# Reshaping an antibody Fv against a Nostoc pentapeptide repeat protein

The target is a pentapeptide repeat-containing protein from an unclassified Nostoc.

Target sequence: MDAEELLRRYAAGERDFTRVDLEGSNLSGSNLSGSNLSRAQLAWVNLGGADLTGADLTGNLMDNTLYCNTTLPDGAIIVEATYFD

Starting Fv, numbered sequentially along each chain: VH: EVQLQESGPSLVKPSQTLSLTCSVTGDSITSKSWSWIRKFPGNKLEYMGYINRRGRSSYHPSLKSRISITRDTSKNQHYLQLSSVTTEDTATYYCANGHLTYWGEGTLVTVSA VL: DIVLTQSPATLSVTPGDSVSLSCRASQSVRKYLHWYQQKSHESPRLLIKYASKLESGIPSRFSGSGSGTDFTLSINSVETEDFGMYFCQQRNTAQITFGGGTKLEIK

Modelled complex:
């Protein structure tokens, strides 16, 4: 599943994205709030400007995941651009 | 301190497989992603791909049919294989971390009959 | 792929001159633009990350600016050890690309 298809399904009301493979995807600026992304492959994903409020990221690999103005599940915002190893 | 060192043959014949080793010291290769980059004559840099912390690799689409990036966690090494090489694959090959903040010394590989 | 166009291709200067190197992206890379120096027989060295953040250990005469598509690396008062190649690199996507480079050489 690529980022475009994921966002189409989200807009259609889907919230269960457990174990989806998003590695290397560009999800910048996306609304993923309330999504179940547990055990998803998020390595090398661009989450700049993304909203993950209330999302479930349990069991994810966050290797080289890019953050900039990213809202985390707890509502905290990573303002400055950074990478997670 | 993390250090990376490329090794392998400096001369490869056309149609053969180019095989290089990146030896990592000062960190476990399972703690980070690792990248391969090459620099052609004329100073053009090309990002080739990476291997992530779980051992999954991703490649530049133009190389996907010929490239393999793998690792051996017991030796703390990762490897580049590039099959069916031509003279256009002559380049200096570098390994680096996923953020490209530190690079190996590079190794020149010449593809020539 | 995102194309990064660097200009000029070659910049000839006398030590002590101040210079600016340009990198333009074919589409927005936001602030995910990094600058590297590569001297002869050395590996690339990260200078500036995220368009404007100086990497630890890099002299303060180096600075970066820009966002989106237009980026500048500035060197205030070039020193003899600064001659070499300069590359911009983007990572807005996992398909990392580099610019074609600017050669900084002694006049």
């Amino acid at each position: 599943m690529d980022a475009e298809e994921l966002l189409r399904r989200y807009a259609a009301g889907e919230r269960d994205f457990t174990r989806v493979d998003l590695e290397g995807s560009n999800l910048s600026g996306s609304n993923l709030s309330g999504s179940n992304l547990s055990r998803a492959q998020l390595a090398w994903v661009n989450l700049g400007g993304a909203d993950l409020t209330g999302a479930d990221l349990t069991g994810n690999l966050m290797d080289n995941t890019l953050y900039c103005n990213t809202t985390l599940p707890d509502g905290a915002i990573i303002v400055e651009a950074t990478y997670f190893d | 301190e993390v250090q990376l060192q490329e090794s392998g043959p400096s001369l490869v014949k056309p149609s053969q497989t180019l095989s290089l080793t990146c030896s990592v010291t000062g960190d476990s290769i399972t703690s980070k992603s690792w990248s391969w980059i090459r620099k052609f004559p004329g100073n053009k840099l090309e990002y080739m791909g990476y291997i992530n912390r779980r051992g999954r690799s991703s490649y530049h689409p133009s190389l996907k049919s010929r490239i393999s990036i793998t690792r051996d966690t017991s030796k703390n090494q990762h490897y580049l294989q590039l099959s069916s090489v031509t003279t256009e694959d002559t380049a200096t090959y570098y390994c680096a971390n996923g953020h490209l903040t530190y690079w190996g010394e590079g190794t020149l590989v010449t593809v020539s009959a | 792929d995102i194309v990064l166009t660097q200009s000029p291709a070659t910049l000839s200067v006398t030590p002590g001159d101040s210079v600016s190197l340009s990198c333009r992206a074919s589409q927005s890379v936001r602030k995910y633009l990094h600058w590297y120096q590569q001297k002869s027989h050395e590996s690339p060295r990260l200078l500036i990350k995220y368009a404007s953040k100086l990497e630890s250990g890099i002299p303060s005469r180096f600075s970066g600016s820009g966002s989106g598509t237009d980026f500048t690396l500035s060197i205030n008062s070039v020193e003899t050890e600064d001659f070499g190649m300069y590359f911009c690199q983007q990572r807005n996507t996992a398909q990392i690309t580099f610019g074609g480079g600017t050669k900084l050489e002694i006049k």

All structures and binding effects here are computational predictions, with no experimental measurements behind them.

## The heavy-chain loops

Does swapping heavy His99 to Pro lose or gain affinity relative to the baseline, the starting design? Neither, by prediction, so the baseline stays. In CDR-H3, proline still rests against target Tyr83 and Asp85 but gives up histidine's contact with Asn64 and hydrogen bond to Asp85. That bond seems dispensable, though a new contact between light Tyr50 and target Leu66 may compensate.

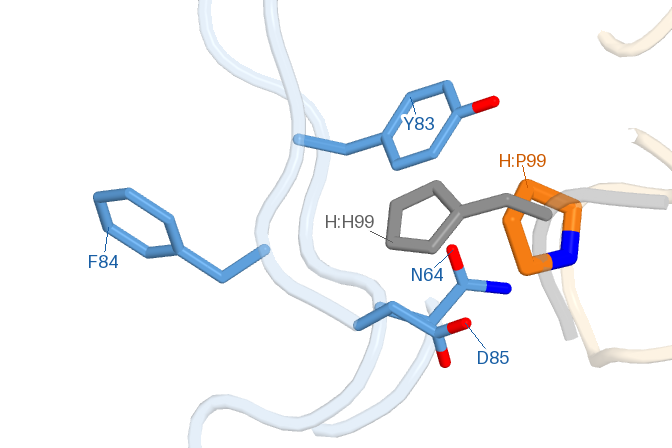
Heavy His99 to Pro near target Asn64, Tyr83 and Asp85, with the old side chain gray, the new one orange and target residues blue. In every panel, a dashed line is a polar contact in that particular model; the text goes by what most predictions agree on, which may be fewer bonds.

Does heavy Arg54 to Asn tend to improve or spoil binding? It is predicted to spoil it. This CDR-H2 arginine lies against target Leu61, which the shorter asparagine hardly reaches, and the hydrogen bond to target Trp44 shifts from heavy Ser33 to heavy Asn52. Length or positive charge may matter here.

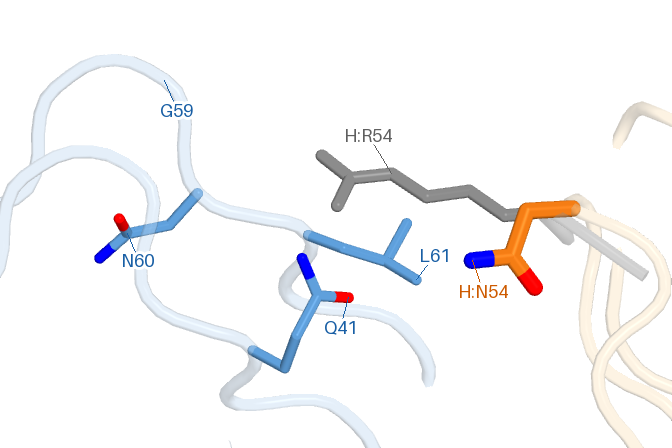
Heavy Arg54 to Asn near target Gln41 and Leu61.

Is heavy Tyr50 to Asn, together with heavy Gly98 to Lys, harmful or helpful? Very harmful, the model suggests, and no reliable pose emerges. Tyr50 in CDR-H2 covers target Trp44 and hydrogen-bonds to Glu23, while Gly98 in CDR-H3 grazes Trp44 and Asn64. Losing the ring or crowding the glycine's space could each be responsible.

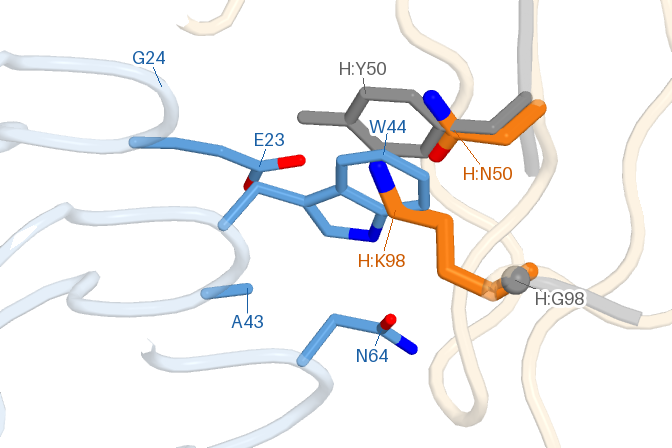
Heavy Tyr50 to Asn and Gly98 to Lys, laid onto the earlier pose, near target Glu23, Trp44 and Asn64.

## Around the aromatic residues

Does a variant with light Tyr32 to Val and light His34 to Val lose or gain affinity? It loses a great deal of predicted affinity, and its placement is uncertain. In CDR-L1, Tyr32 spans target Asn46, Leu66 and Cys68, and His34 just brushes Tyr83. Two small branched side chains probably cannot fill the space of two rings.

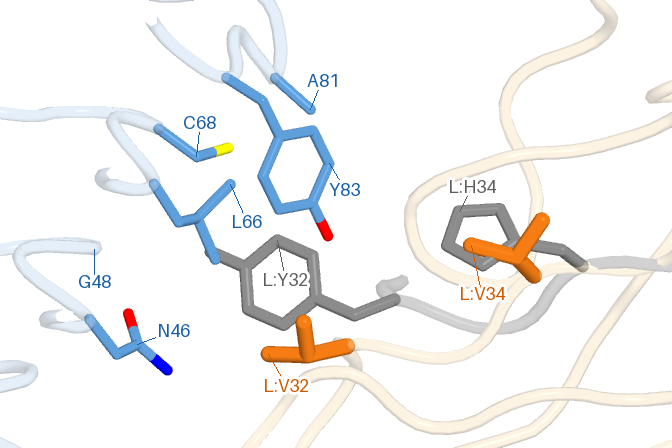
Light Tyr32 to Val and His34 to Val near target Asn46, Leu66, Cys68 and Tyr83.

Will light Lys53 to Arg improve or spoil binding? It seems to do neither in the model, and lysine stays. This CDR-L2 position trades a salt bridge with target Glu80 for a hydrogen bond to the backbone of Ala81, apparently an even exchange.

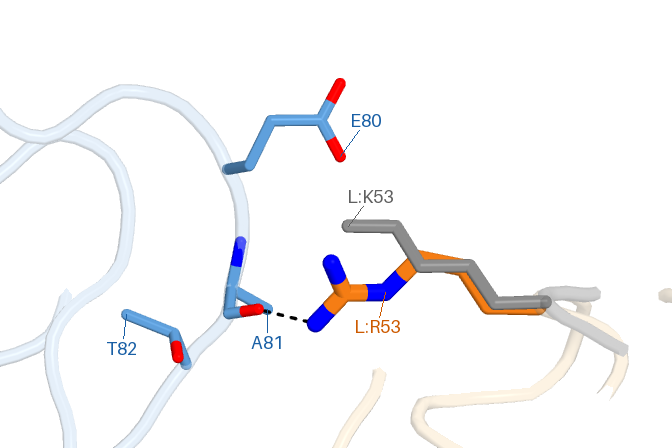
Light Lys53 to Arg near target Glu80 and Ala81.

Is pairing heavy Tyr50 to Lys with light Arg91 to Lys harmful or helpful? Strongly harmful, by prediction, with no dependable pose. Arg91 in CDR-L3 touches target Trp44 and Tyr83 and hydrogen-bonds to both the side chain and backbone of Asn64. Lysine offers fewer hydrogen-bonding options, but heavy Tyr50's ring also leaves target Trp44, so the blame cannot be divided.

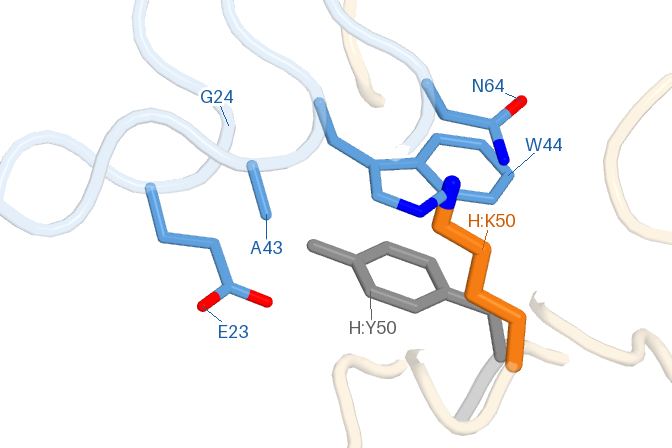
Heavy Tyr50 to Lys, laid onto the earlier pose, near target Glu23 and Trp44.

Does light His34 to Met, on its own, lose or gain affinity? The computed loss is large, and the complex cannot be placed with confidence. Histidine's faint contact with target Tyr83 does not explain this. It may instead support neighbouring loops or the pairing of the heavy and light chains.

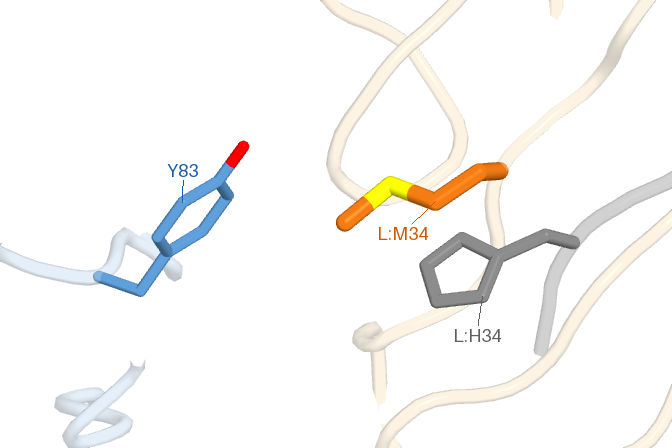
Light His34 to Met near target Tyr83.

Do heavy Tyr50 to Phe and heavy His99 to Lys improve or spoil binding? They are expected to spoil it badly, leaving no trustworthy pose. Phenylalanine lacks the hydroxyl that bonds to target Glu23, and lysine replaces a ring beside Tyr83 with a flexible charge. The earlier tolerance of proline at heavy 99 casts suspicion on the missing hydroxyl, but does not clear lysine.

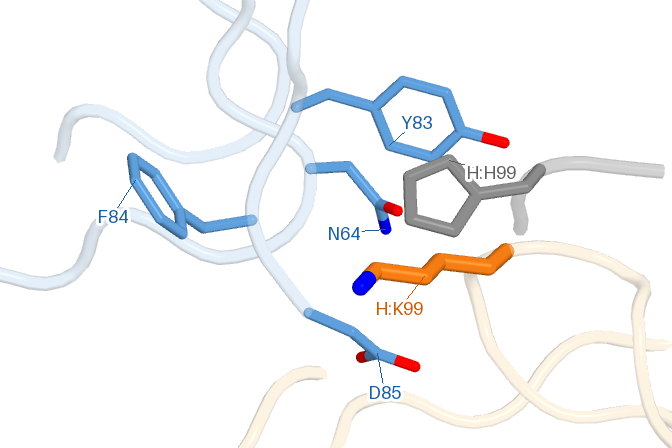
Heavy His99 to Lys near target Asn64, Tyr83 and Asp85.

Is light Tyr32 to Thr with light Ile96 to Arg harmful or helpful? Severely harmful in the model, which settles on no clear pose. Threonine removes the ring over target Leu66 and Cys68, while arginine puts a charge where CDR-L3's isoleucine meets Trp44. Either could disrupt nonpolar packing.

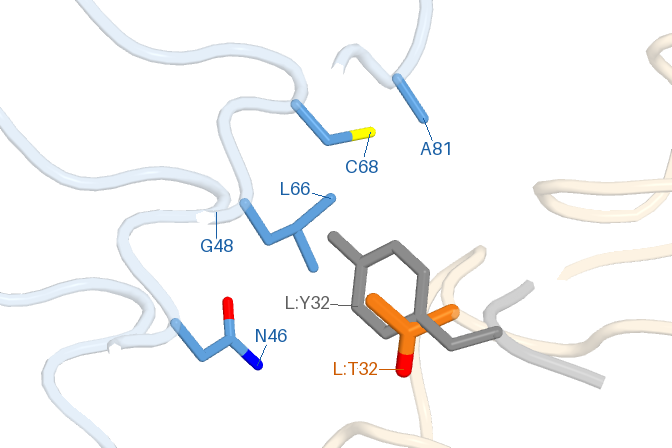
Light Tyr32 to Thr near target Asn46, Leu66 and Cys68.

## CDR-H2 and the loops around the site

Does a variant with heavy Asn52 to Ser and light Tyr32 to Phe lose or gain affinity? It gains substantially in prediction and becomes the baseline. Phenylalanine keeps tyrosine's contacts and adds target Tyr67. Serine gives up CDR-H2's asparagine hydrogen bond to target Glu23, while heavy Arg54 leaves Leu61 to form salt bridges with Asp21 and Glu23. Heavy Arg53 also bonds to the backbone of target Met62, though light Lys53 loses its salt bridge. The smaller serine may let the loop engage the acidic patch better, but neither swap is tested alone.

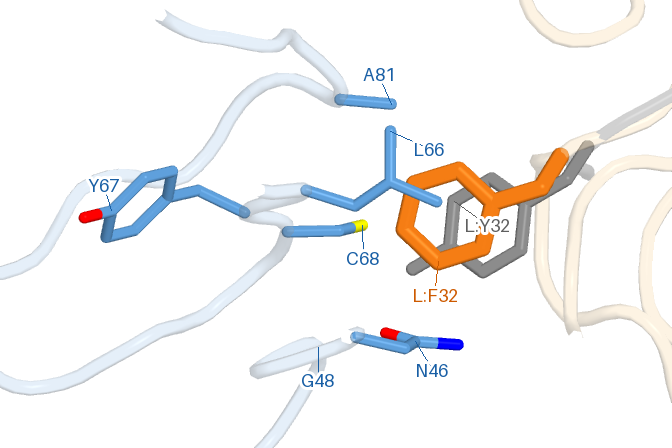
Light Tyr32 to Phe near target Asn46, Leu66, Tyr67 and Cys68.

Do heavy Lys32 to Ser and light Tyr50 to Thr improve or spoil binding? The prediction is that they spoil it. In CDR-H1, lysine's marginal contact with target Asp85 disappears. In CDR-L2, threonine touches target Ala81 and Tyr83 where tyrosine covered Ala81 and Thr82, and light Phe32 slips off target Asn46. Lost charge or looser packing could account for the decline.

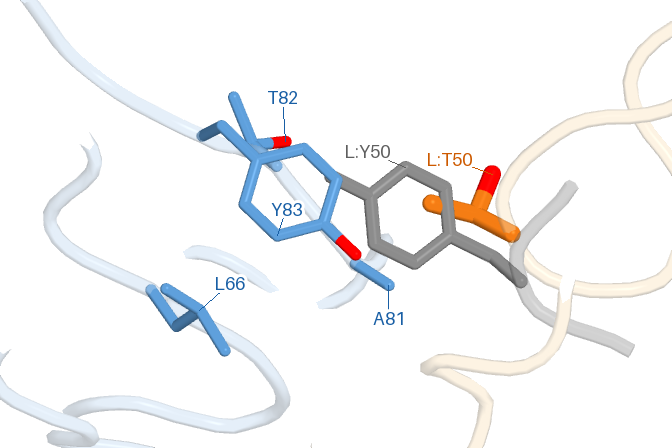
Light Tyr50 to Thr near target Ala81, Thr82 and Tyr83.

Is heavy Arg53 to Lys with light Asn92 to Phe harmful or helpful? Helpful, according to the model, and both swaps join the baseline. In CDR-H2, lysine preserves the contacts with target Leu61, Met62 and Asp63 and also reaches Asp85. In CDR-L3, phenylalanine loses a side-chain hydrogen bond to target Asn46, keeps the backbone one, and settles against Asn26 and Ser28. Light Lys53 regains target Glu80. Broader coverage plausibly helps, though the credit belongs to the pair.

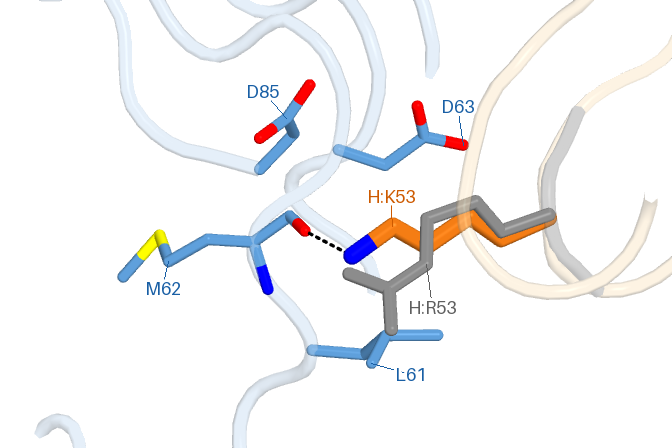
Heavy Arg53 to Lys near target Leu61, Met62, Asp63 and Asp85.

Does a variant with heavy Lys32 to Gly and heavy Ser35 to Trp lose or gain affinity? Predicted affinity falls sharply, and no convincing pose remains. Both CDR-H1 residues make only glancing contacts, Lys32 with target Asp63 and Asp85, and Ser35 with Trp44. Tryptophan may be too bulky there, and glycine may loosen the loop.

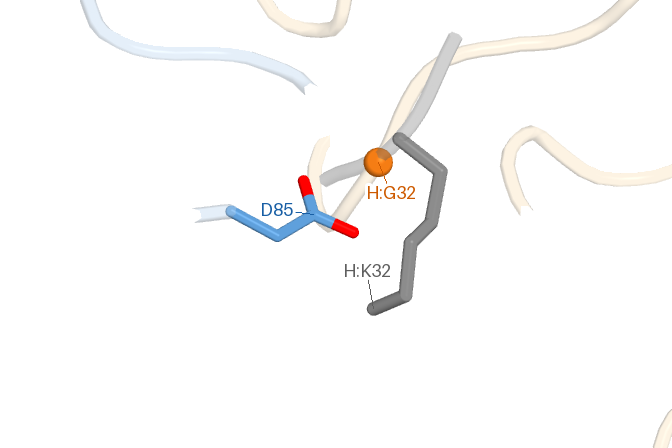
Heavy Lys32 to Gly near target Asp85.

Will heavy Arg54 to Val and light Ile96 to Leu improve or spoil binding? They tend to spoil it in the model. Leucine still meets target Trp44, but valine touches only Leu61, giving up arginine's salt bridges to Asp21 and Glu23 and its contact with Gln41. Together with the asparagine result, this suggests that heavy 54 needs a long, positive side chain, although leucine may contribute.

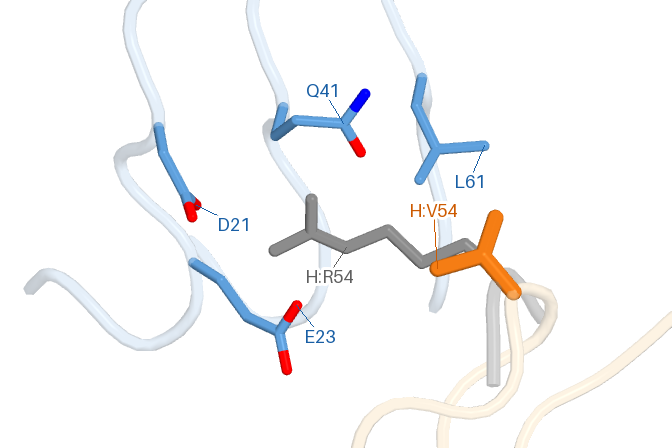
Heavy Arg54 to Val near target Asp21, Glu23, Gln41 and Leu61.

## Along the target's strands

Is light Lys31 to Pro harmful or helpful? Helpful, by prediction, and it enters the baseline. The CDR-L1 lysine scarcely reaches target Ala81, whereas proline nestles against both Ala81 and Cys68. Heavy Arg54 also gains a hydrogen bond to target Gln41. A compact nonpolar ring appears to suit this patch and may stiffen the loop.

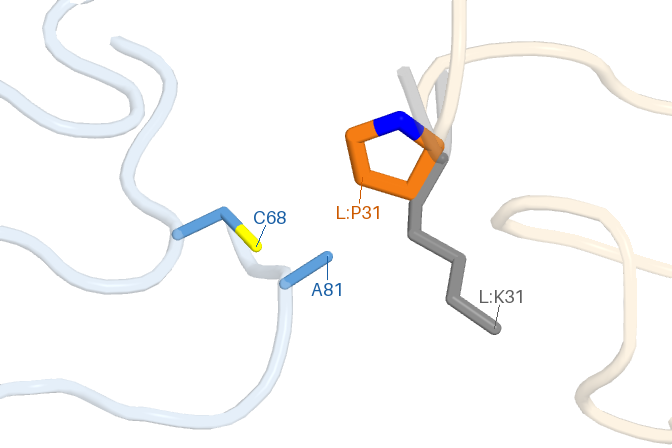
Light Lys31 to Pro near target Cys68 and Ala81.

Does a variant with heavy Ser52 to Gly and light Arg91 to Lys lose or gain affinity? It is computed to lose. Arginine here hydrogen-bonds to the backbones of target Trp44 and Asn64; lysine stays close to both but bonds only to Asn64's side chain. Glycine drops serine's faint contact with target Glu23, and heavy Tyr50 no longer packs against that residue. The lost backbone bonds are a plausible cause, as is a floppier CDR-H2.

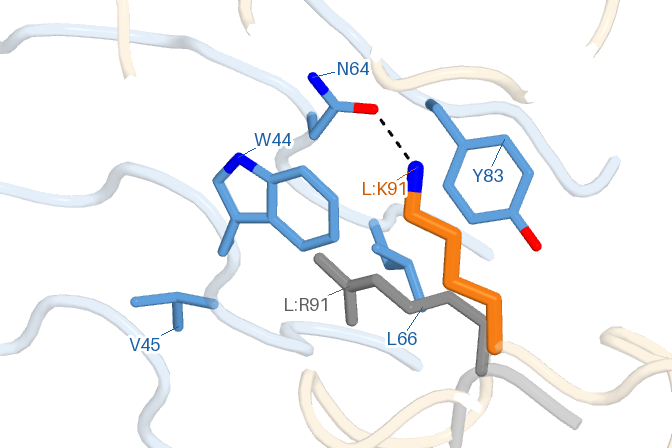
Light Arg91 to Lys near target Trp44, Asn64, Leu66 and Tyr83.

Does light Tyr50 to Asp improve or spoil binding? Seemingly neither in prediction, so tyrosine stays. Aspartate keeps contact with target Ala81 and hydrogen-bonds to Tyr83, perhaps offsetting the contacts that light Pro31 and Phe32 lose with target Ala81 and Asn46. A ring therefore seems optional here.

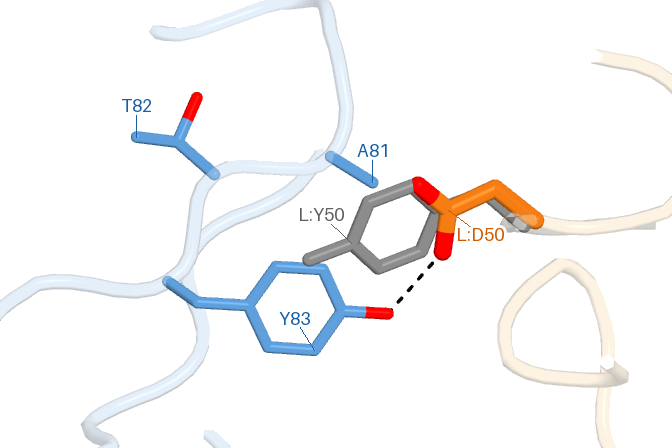
Light Tyr50 to Asp near target Ala81, Thr82 and Tyr83.

Is heavy Gly98 to Val with light Arg91 to Trp harmful or helpful? Very harmful, the model indicates, and the pose is unresolved. Both positions face target Trp44 and Asn64. Added bulk may crowd that spot, and tryptophan is unlikely to reproduce arginine's backbone hydrogen bonds.

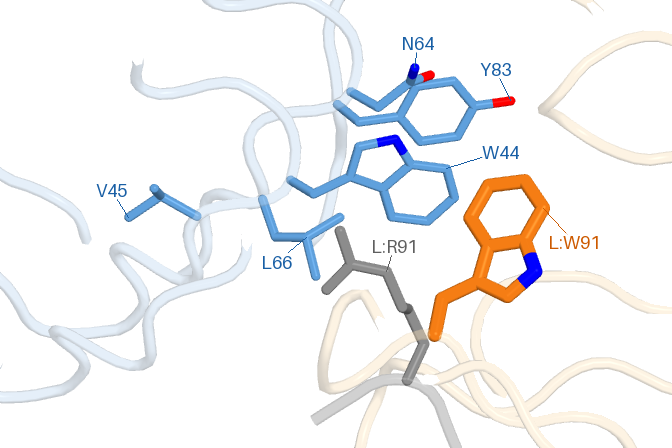
Light Arg91 to Trp near target Trp44, Asn64 and Leu66.

## What this target wants

The best design carries heavy Asn52 to Ser and Arg53 to Lys, with light Lys31 to Pro, Tyr32 to Phe and Asn92 to Phe. Its modelled interface is confident, and its predicted binding is far better than the starting design's.

Final sequence: VH: EVQLQESGPSLVKPSQTLSLTCSVTGDSITSKSWSWIRKFPGNKLEYMGYISKRGRSSYHPSLKSRISITRDTSKNQHYLQLSSVTTEDTATYYCANGHLTYWGEGTLVTVSA VL: DIVLTQSPATLSVTPGDSVSLSCRASQSVRPFLHWYQQKSHESPRLLIKYASKLESGIPSRFSGSGSGTDFTLSINSVETEDFGMYFCQQRFTAQITFGGGTKLEIK

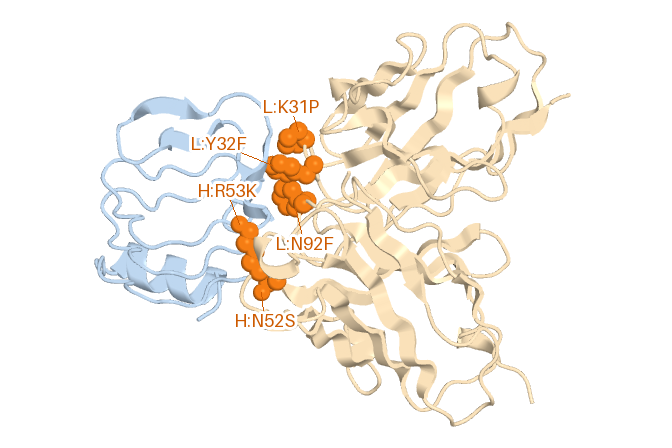
The final complex, with the target pale blue, the binder pale orange and the changed side chains as orange spheres.

The predictions favor enclosing target Trp44 with heavy Ser33 and Tyr50 and light Arg91, Ala94 and Ile96. Tyrosine at heavy 50 supplies both a ring and a hydrogen bond to target Glu23, and arginine at light 91 grips the target backbone. Every variant that changes either fares worse, though always with a second swap.

For the target's acidic residues, they favor positive charge in CDR-H2: heavy Arg54 and Arg56 toward Asp21 and Glu23, and heavy Lys53 by Asp63 and Asp85, next to a small serine at heavy 52. On the light chain they favor nonpolar rings, with Pro31 against target Cys68 and Ala81, Phe32 against Asn46 and Leu66, and Phe92 against Ser28. Heavy 99 and light 50 and 53 each tolerate a substitute without predicted gain.

The results argue against shortening heavy Arg54 or replacing light His34, despite its slight contact. On the weaker evidence of paired swaps, they also argue against removing the ring at light 32, removing heavy Lys32, or adding bulk or charge near target Trp44 at heavy 35, heavy 98 or light 96.